The target is the DUF7330 domain-containing protein from Rhodocollybia butyracea.

Target sequence: MTDSTAEPGTNRLKLLSLQIGYDPTSPPPYTNSEPSSSSQAPFVLPANAKPCNFVILTQKRSPLKGTYILDPSLDIPSAWLPPLPEDETEETRSNFYAKSEHGDVASELYLLDKPILRGRKKVLLNVLSGKGTASVHIEGPSPPFTLHSHSNYLLGGILVKIPRSFKGSITVGTKDGPVLMSDAISSQASVFNDAMVLNNESGCATISFEDEDFVGKDTGCLVG

Starting minibinder: MPEDSEVVEEREATDPEEGVTARLRLRRYADGEYSVEVESENGLKIEPGYLPEDAARAIVDQFR

Predicted complex (target, then binder):
């Protein structure tokens, strides 16, 4: 259809970002005198699981599948944290980073709604697959967070489920597939995307709230 | 036989200033790559994988 061939700067991943809650100027949970009604919400944390922070999981061929309790208030001694890449600072260090080069990555995250460490501004989450599907399900309620999820595989999907309380930003990157949002997400989000070439036979990204029955339902694109 | 890996080193380290203990496990895979598993009682949990040996041992040496 687009017969004009002069496409400037065609990238390999198509990116879509969304923002909900217009968060950055909002004060942190200022009414945090222990919000007595919403704390601990309806979900029960896994028994005997230990909260963690600054999680890094990397694999080459094996899938990564796991359930994690993330507590962004945990202060890990800096001597034990991995060295940062040259372009990162402690402020940009991910609270959760999971990547498999060839395997699927499926993470279920219980992100605790607690104050983040002093000197940091946001909770950063990365769930990435090179040649597989990336799936992240974040249970709520949660503090604001920024999520990046990418798959560089033509048939690799991205599945994102977030809590209804979500404030923050989500960036997903697909090889060629579209990014589909549930109606509930679309009604609240400000969306920013690159010029996208839609290919319904490519792996797509879907974004919905955790309590919706959206994934795979009448989207026509999300297959494993 | 899952991935043909073996634990090459396993030990504990204690941060002298905080008194916090971490447990470390160095794995070697059949293809000659390594992973390091670290978990501490104060919430550190890392499993960087598919590393060359010298990079994996450098991480382990961080925890003296």
């Amino acid at each position: 259809m687009t017969d004009s061939t002069a496409e400037p700067g065609t990238n390999r991943l198509k990116l879509l970002s969304l923002q909900i809650g217009y968060d950055p100027t909002s004060p942190p949970p200022y009414t945090n005198s222990e919000p007595s009604s919403s704390s601990q919400a309806p979900f029960v944390l896994p028994a005997n699981a230990k909260p963690c922070n600054f999680v890094i999981l990397t694999q080459k061929r094996s899938p990564l599948k796991g359930t994690y309790i993330l507590d962004p208030s945990l202060d890990i001694p800096s001597a034990w944290l991995p060295p940062l890449p040259e372009d990162e600072t402690e402020e940009t260090r991910s609270n959760f980073y999971a990547k498999s080069e060839h395997g699927d990555v499926a993470s279920e995250l219980y992100l605790l709604d607690k104050p983040i460490l002093r000197g940091r501004k946001k909770v950063l989450l990365n769930v990435l697959s090179g040649k597989g599907t990336a799936s992240v399900h974040i249970e709520g309620p949660s503090p604001p967070f920024t999520l990046h999820s990418h798959s560089n595989y033509l048939l690799g999907g991205i599945l994102v489920k977030i809590p209804r309380s979500f404030k923050g930003s989500i960036t997903v990157g697909t090889k060629d597939g579209p990014v589909l949002m549930s109606d509930a997400i679309s009604s609240q989000a400000s969306v920013f995307n690159d010029a996208m070439v839609l290919n319904n036979e490519s792996g797509c990204a879907t974004i919905s709230f955790e309590d919706e029955d959206f994934v795979g339902k009448d989207t026509g694109c999300l297959v494993g | 036989m899952p991935e043909d890996s073996e634990v090459v080193e396993e030990r504990e380290a204690t941060d002298p200033e905080e008194g916090v203990t971490a447990r470390l496990r160095l794995r070697r895979y059949a293809d000659g790559e390594y992973s390091v598993e670290v978990e501490s009682e104060n919430g550190l949990k890392i499993e960087p994988g598919y590393l060359p040996e010298d990079a994996a041992r450098a991480i382990v040496d961080q925890f003296r």

All structures and binding outcomes here are a model's predictions about the interface, not measurements.

The first mutant changes binder Asp15 to His and Ile59 to Leu, and it comes out ahead in the prediction, becoming the incumbent, the design that further edits build on. In strand 1, histidine rests against target Trp80 as aspartate did, while helix position 59 makes no lasting contact either way. A ring may suit tryptophan better than a carboxylate does, but neither edit is tested alone.

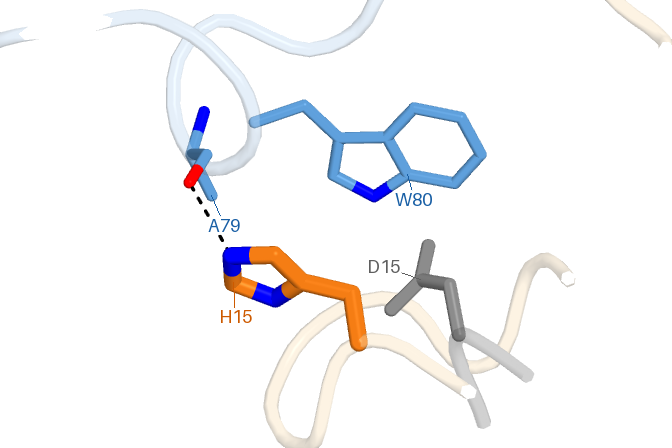
Asp15 to His near target Ala79 and Trp80, with the old binder laid onto the new pose, the old side chain gray, the new orange and target residues blue. Throughout, dashed lines are the polar contacts of just the one model drawn; the text follows the consensus of the predictions, so the two can differ.

With Glu33 to Gln and Glu39 to Leu, predicted affinity is far lower, and the incumbent stays. Of these strand 3 residues, Glu33 has no steady partner and Glu39 only grazes target Lys50. Such sparse contacts do not explain why the mutant cannot be placed reliably.

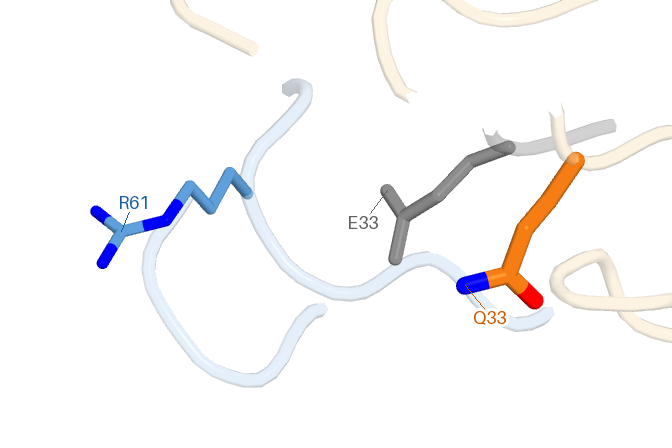
Glu33 to Gln, shown with target Arg61.

Lys45 to Leu is computed to be strongly unfavorable and is dropped. In strand 4, Lys45 pairs its backbone with target Ile56 and leans on target Tyr68. Leucine could in principle do both, and the mutant's placement is too uncertain to reveal a cause.

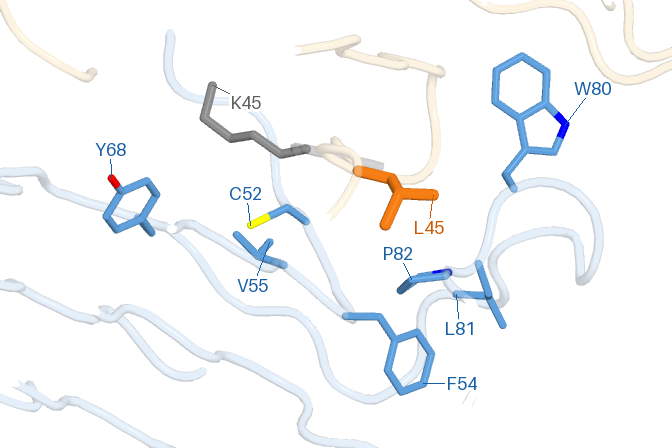
Lys45 to Leu, with target residues including Cys52, Val55 and Tyr68.

Changing Thr21 to Ile and Asp31 to Glu is expected to hurt greatly, so neither is kept. Thr21 in strand 2 brushes target Trp80, and loop residue Asp31 brushes target Arg61. The model finds no dependable arrangement for the mutant, which these marginal contacts leave unexplained.

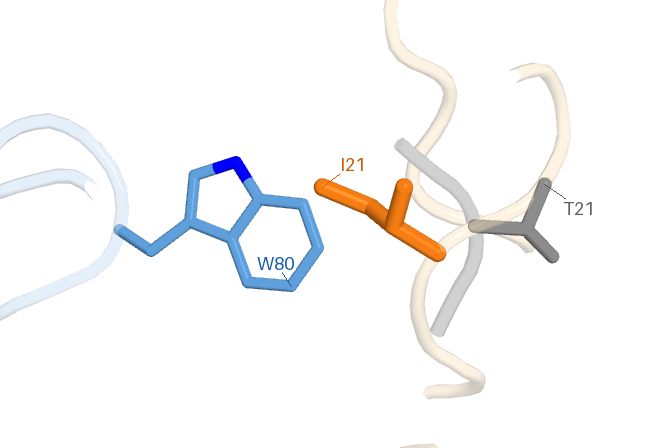
Thr21 to Ile near target Trp80, with the mutant laid onto the incumbent's pose.

Glu33 to Asp with Ser40 to Leu comes out far behind in the prediction. Both lie in strand 3, where Glu33 has no stable contact but Ser40 sits against target Trp80. Leucine may crowd the tryptophan, although a double edit with no trustworthy pose cannot establish that.

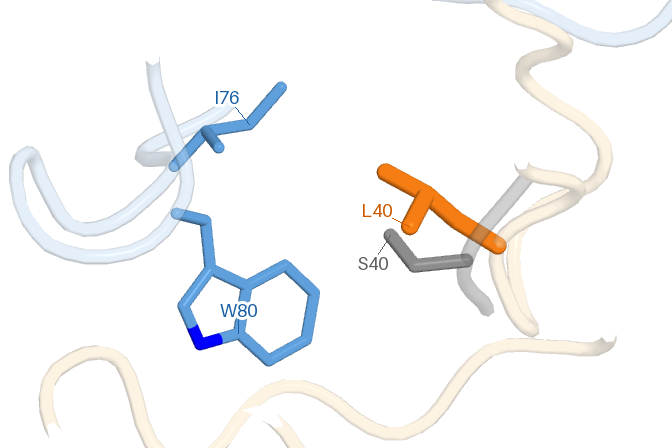
Ser40 to Leu beside target Ile76 and Trp80, with the mutant superposed on the incumbent's pose.

For Glu41 to Ser, predicted affinity is lower, and the incumbent stands. This loop position holds no consistent contact with either side chain. The edit removes a negative charge, but the contacts offer no explanation.

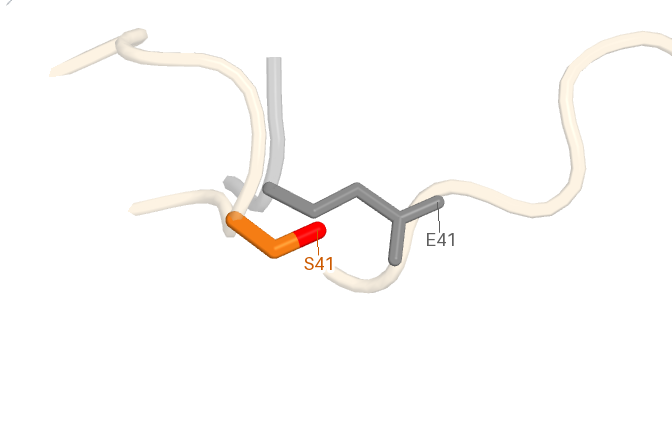
Glu41 to Ser, with no target residue near enough to draw.

On changing Gln62 to Arg, the modelled interface improves, making this the incumbent. Glutamine in the binder's helix only skims target Ala79, Trp80 and Leu81. Arginine hydrogen-bonds to the backbone of Ala79 and Leu81 and lies against target Pro83. Its longer reach and multiple hydrogen-bond donors probably suit the carbonyls there.

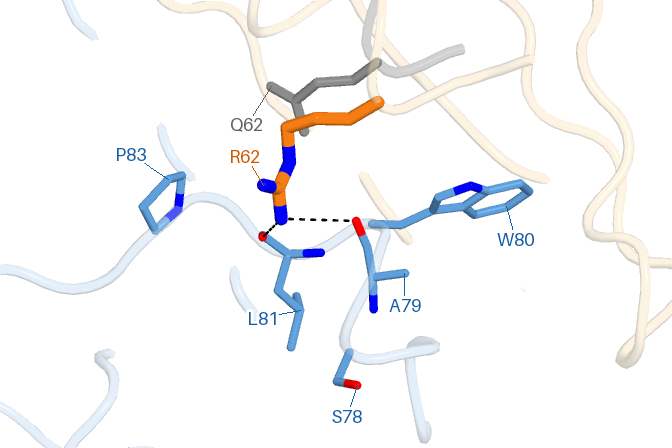
Gln62 to Arg among target Ser78, Ala79, Trp80, Leu81 and Pro83.

Glu41 to Ser together with Pro48 to Ile is computed to be favorable, and both carry forward. In strand 4, Pro48 scarcely reaches target Ile56 and Thr58, whereas isoleucine settles against Ile56. Ser41 now grazes target Lys50; binder Lys45 gains contact with target Val55, and binder Ile46 loses its contact with Ile56. Since Ser41 alone fell behind on the previous incumbent, the hydrophobic, strand-friendly isoleucine is the likelier contributor, though it is never tested separately.

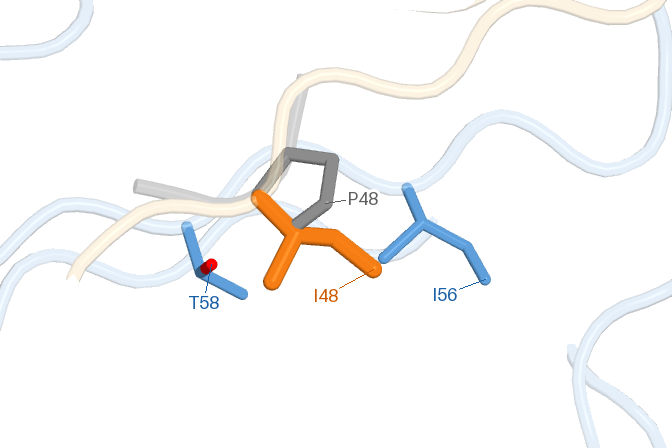
Pro48 to Ile beside target Ile56 and Thr58.

After Ser41 to Gln and Leu44 to Ile, the modelled interface deteriorates sharply. Position 41 still brushes target Lys50, and position 44 in strand 4 still meets target Ile76 and Trp80, but the pose shifts. Binder Ile48 gains target Pro82, while binder Ser40 and Lys45 lose target Trp80 and Tyr68, respectively, and binder Asn42 loses its hydrogen bond to the backbone of target Asp75. Isoleucine's branching near the backbone may force the shift, though Gln41 could contribute.

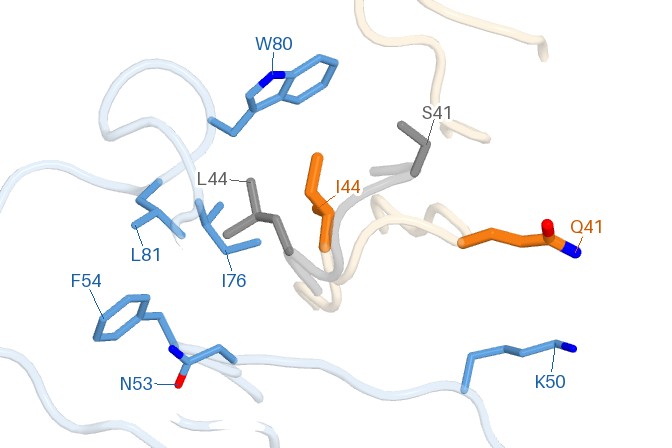
Leu44 to Ile and Ser41 to Gln, with target residues including Lys50, Phe54, Ile76 and Trp80.

Gly43 to Gln plus Phe63 to Leu is expected to hurt severely. In the incumbent, Gly43 of strand 4 pairs its backbone with target Asn53, and Phe63, just past the helix, rests on target Trp80. The mutant has no convincing docked position; added bulk at 43 or the lost ring at 63 could be responsible.

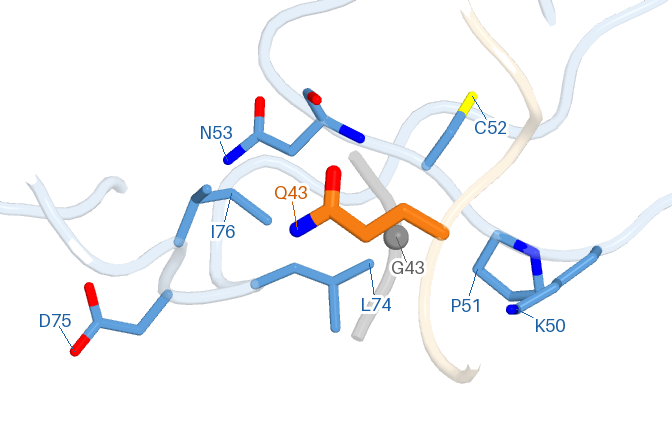
Gly43 to Gln near target Cys52, Asn53 and Ile76, with the mutant overlaid on the incumbent's pose.

A mutant combining His15 to Asp, Glu18 to Asp and Gly49 to Ser has much lower predicted affinity and is discarded. Position 15 keeps target Pro77 and Trp80, but the shortened loop residue 18 loses Pro77. In strand 4, Ser49 still hydrogen-bonds with target Thr58, though without glycine's backbone-to-backbone pairing. Binder Ala13, Asp31 and Glu47 gain contacts, while Ser40, Asn42 and Lys45 lose some. Disturbed strand pairing is one plausible cause among several.

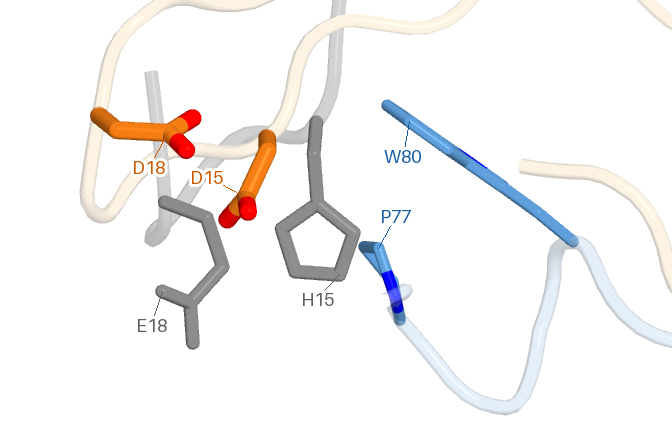
His15 to Asp and Glu18 to Asp beside target Pro77 and Trp80.

Pro16 to Ala with Lys45 to Leu comes out ahead in the prediction and becomes the incumbent. Loop position 16 has no steady contact before or after. Leu45 retains lysine's backbone pairing with target Ile56 and its contacts with Val55 and Tyr68, and adds target Leu57. This hydrophobic patch seems suited to leucine, yet the same edit alone fared far worse earlier. Its value apparently depends on context, perhaps Ala16 or the intervening edits at 41, 48 and 62.

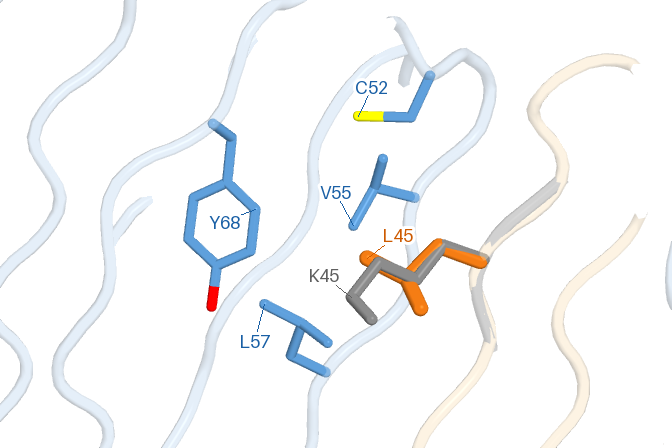
Lys45 to Leu among target Cys52, Val55, Leu57 and Tyr68.

Leu45 to Lys, Glu47 to Asn and Val60 to Leu are together computed to be unfavorable, leaving the incumbent in place. Positions 45 and 47 keep their backbone hydrogen bonds along strand 4, but both lose target Leu57; helix position 60 makes no lasting contact in either form. Uncovering the nonpolar Leu57 plausibly accounts for the decline.

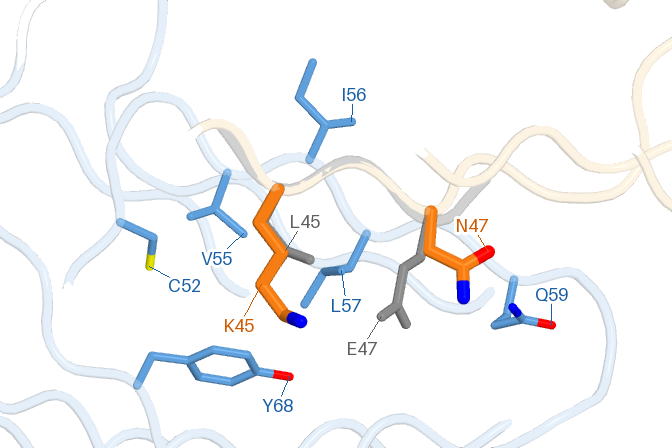
Leu45 to Lys and Glu47 to Asn, with target residues including Val55, Leu57 and Tyr68.

Glu18 to Thr, Glu33 to Arg and Arg62 to Leu are jointly expected to help, and all are kept. Thr18 loosens the contact with target Pro77, and Arg33 gives up the salt bridge that Glu33 makes by now with target Lys60. Leu62 trades arginine's hydrogen bonds for light touches along target Ala79 to Pro83. Elsewhere, binder Leu44 gains target Phe54, and binder Asp31 loses its salt bridge to target Arg61. Better hydrophobic seating may compensate, but these changes, mostly losses, do not readily explain the gain.

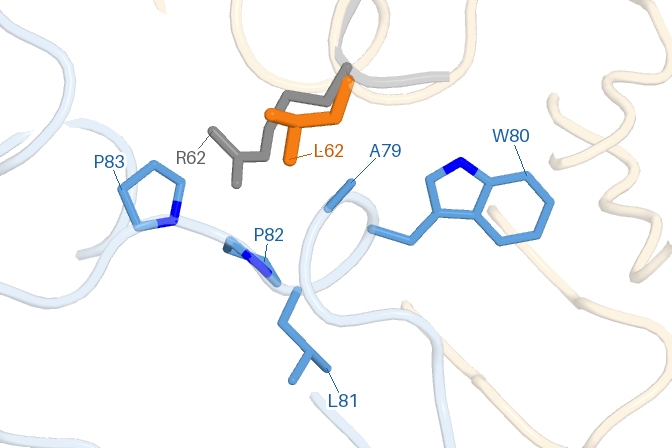
Arg62 to Leu along target Ala79 to Pro83, with the old binder laid onto the new pose.

With Gly43 to Leu, predicted affinity is far lower, and the edit is dropped. Glycine pairs with the backbone of target Asn53, whereas the mutant cannot be positioned with confidence. Together with the glutamine mutant, this single edit suggests there is little room for a large side chain here.

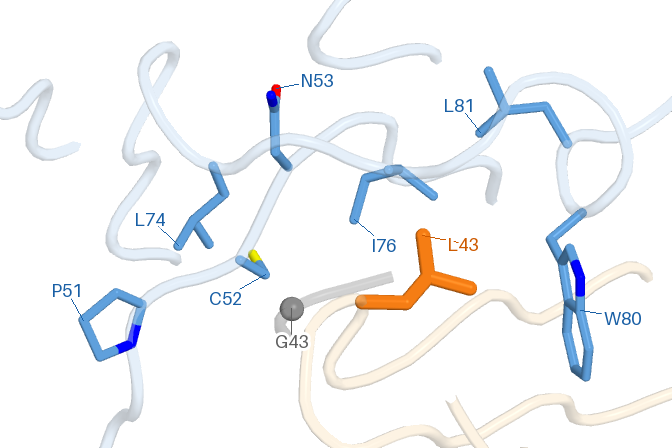
Gly43 to Leu, with target residues including Pro51, Asn53, Leu74 and Ile76.

The best design comes out far ahead of the start in the prediction, with a confidently modelled interface. It carries His15, Ala16, Thr18, Arg33, Ser41, Leu45, Ile48, Leu59 and Leu62.

Final sequence: MPEDSEVVEEREATHAETGVTARLRLRRYADGRYSVEVESSNGLLIEIGYLPEDAARALVDLFR

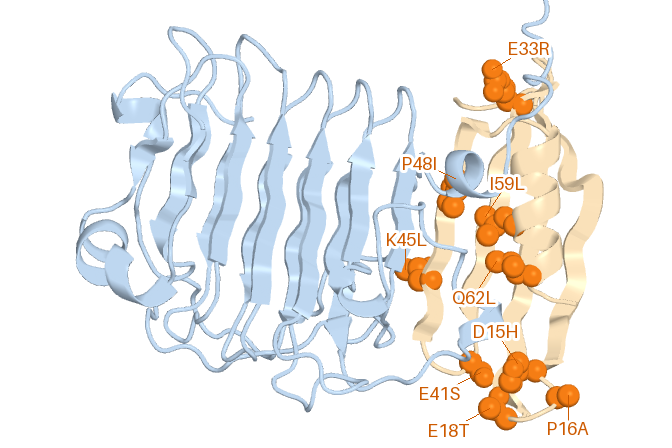
The final complex, with the target pale blue, the binder pale orange and side chains that differ from the start as orange spheres.

For this target, the predictions favor a binder strand whose backbone, at positions 43, 45, 47 and 49, pairs with target Asn53, Ile56 and Thr58. They favor glycine at 43, and more tentatively at 49, with mostly hydrophobic side chains between: Leu44 against target Phe54 and Ile76, Ile46 and Ile48 against target Ile56 and, in a suitable background, Leu45 against target Val55, Leu57 and Tyr68. Binder Glu47 also covers Leu57. A second patch surrounds target Trp80 with the binder's rings at 15 and 63 and its small side chains at 20, 22 and 40, while binder Leu59 meets target Pro82.

The salt bridges to target Lys60 and Arg61 appear dispensable, as do the hydrogen bonds from binder position 62. The clearest thing to avoid is bulk at binder position 43; on the weaker evidence of combined edits, the predictions also disfavor enlarging Ser40, putting isoleucine at 44 and shortening Glu47.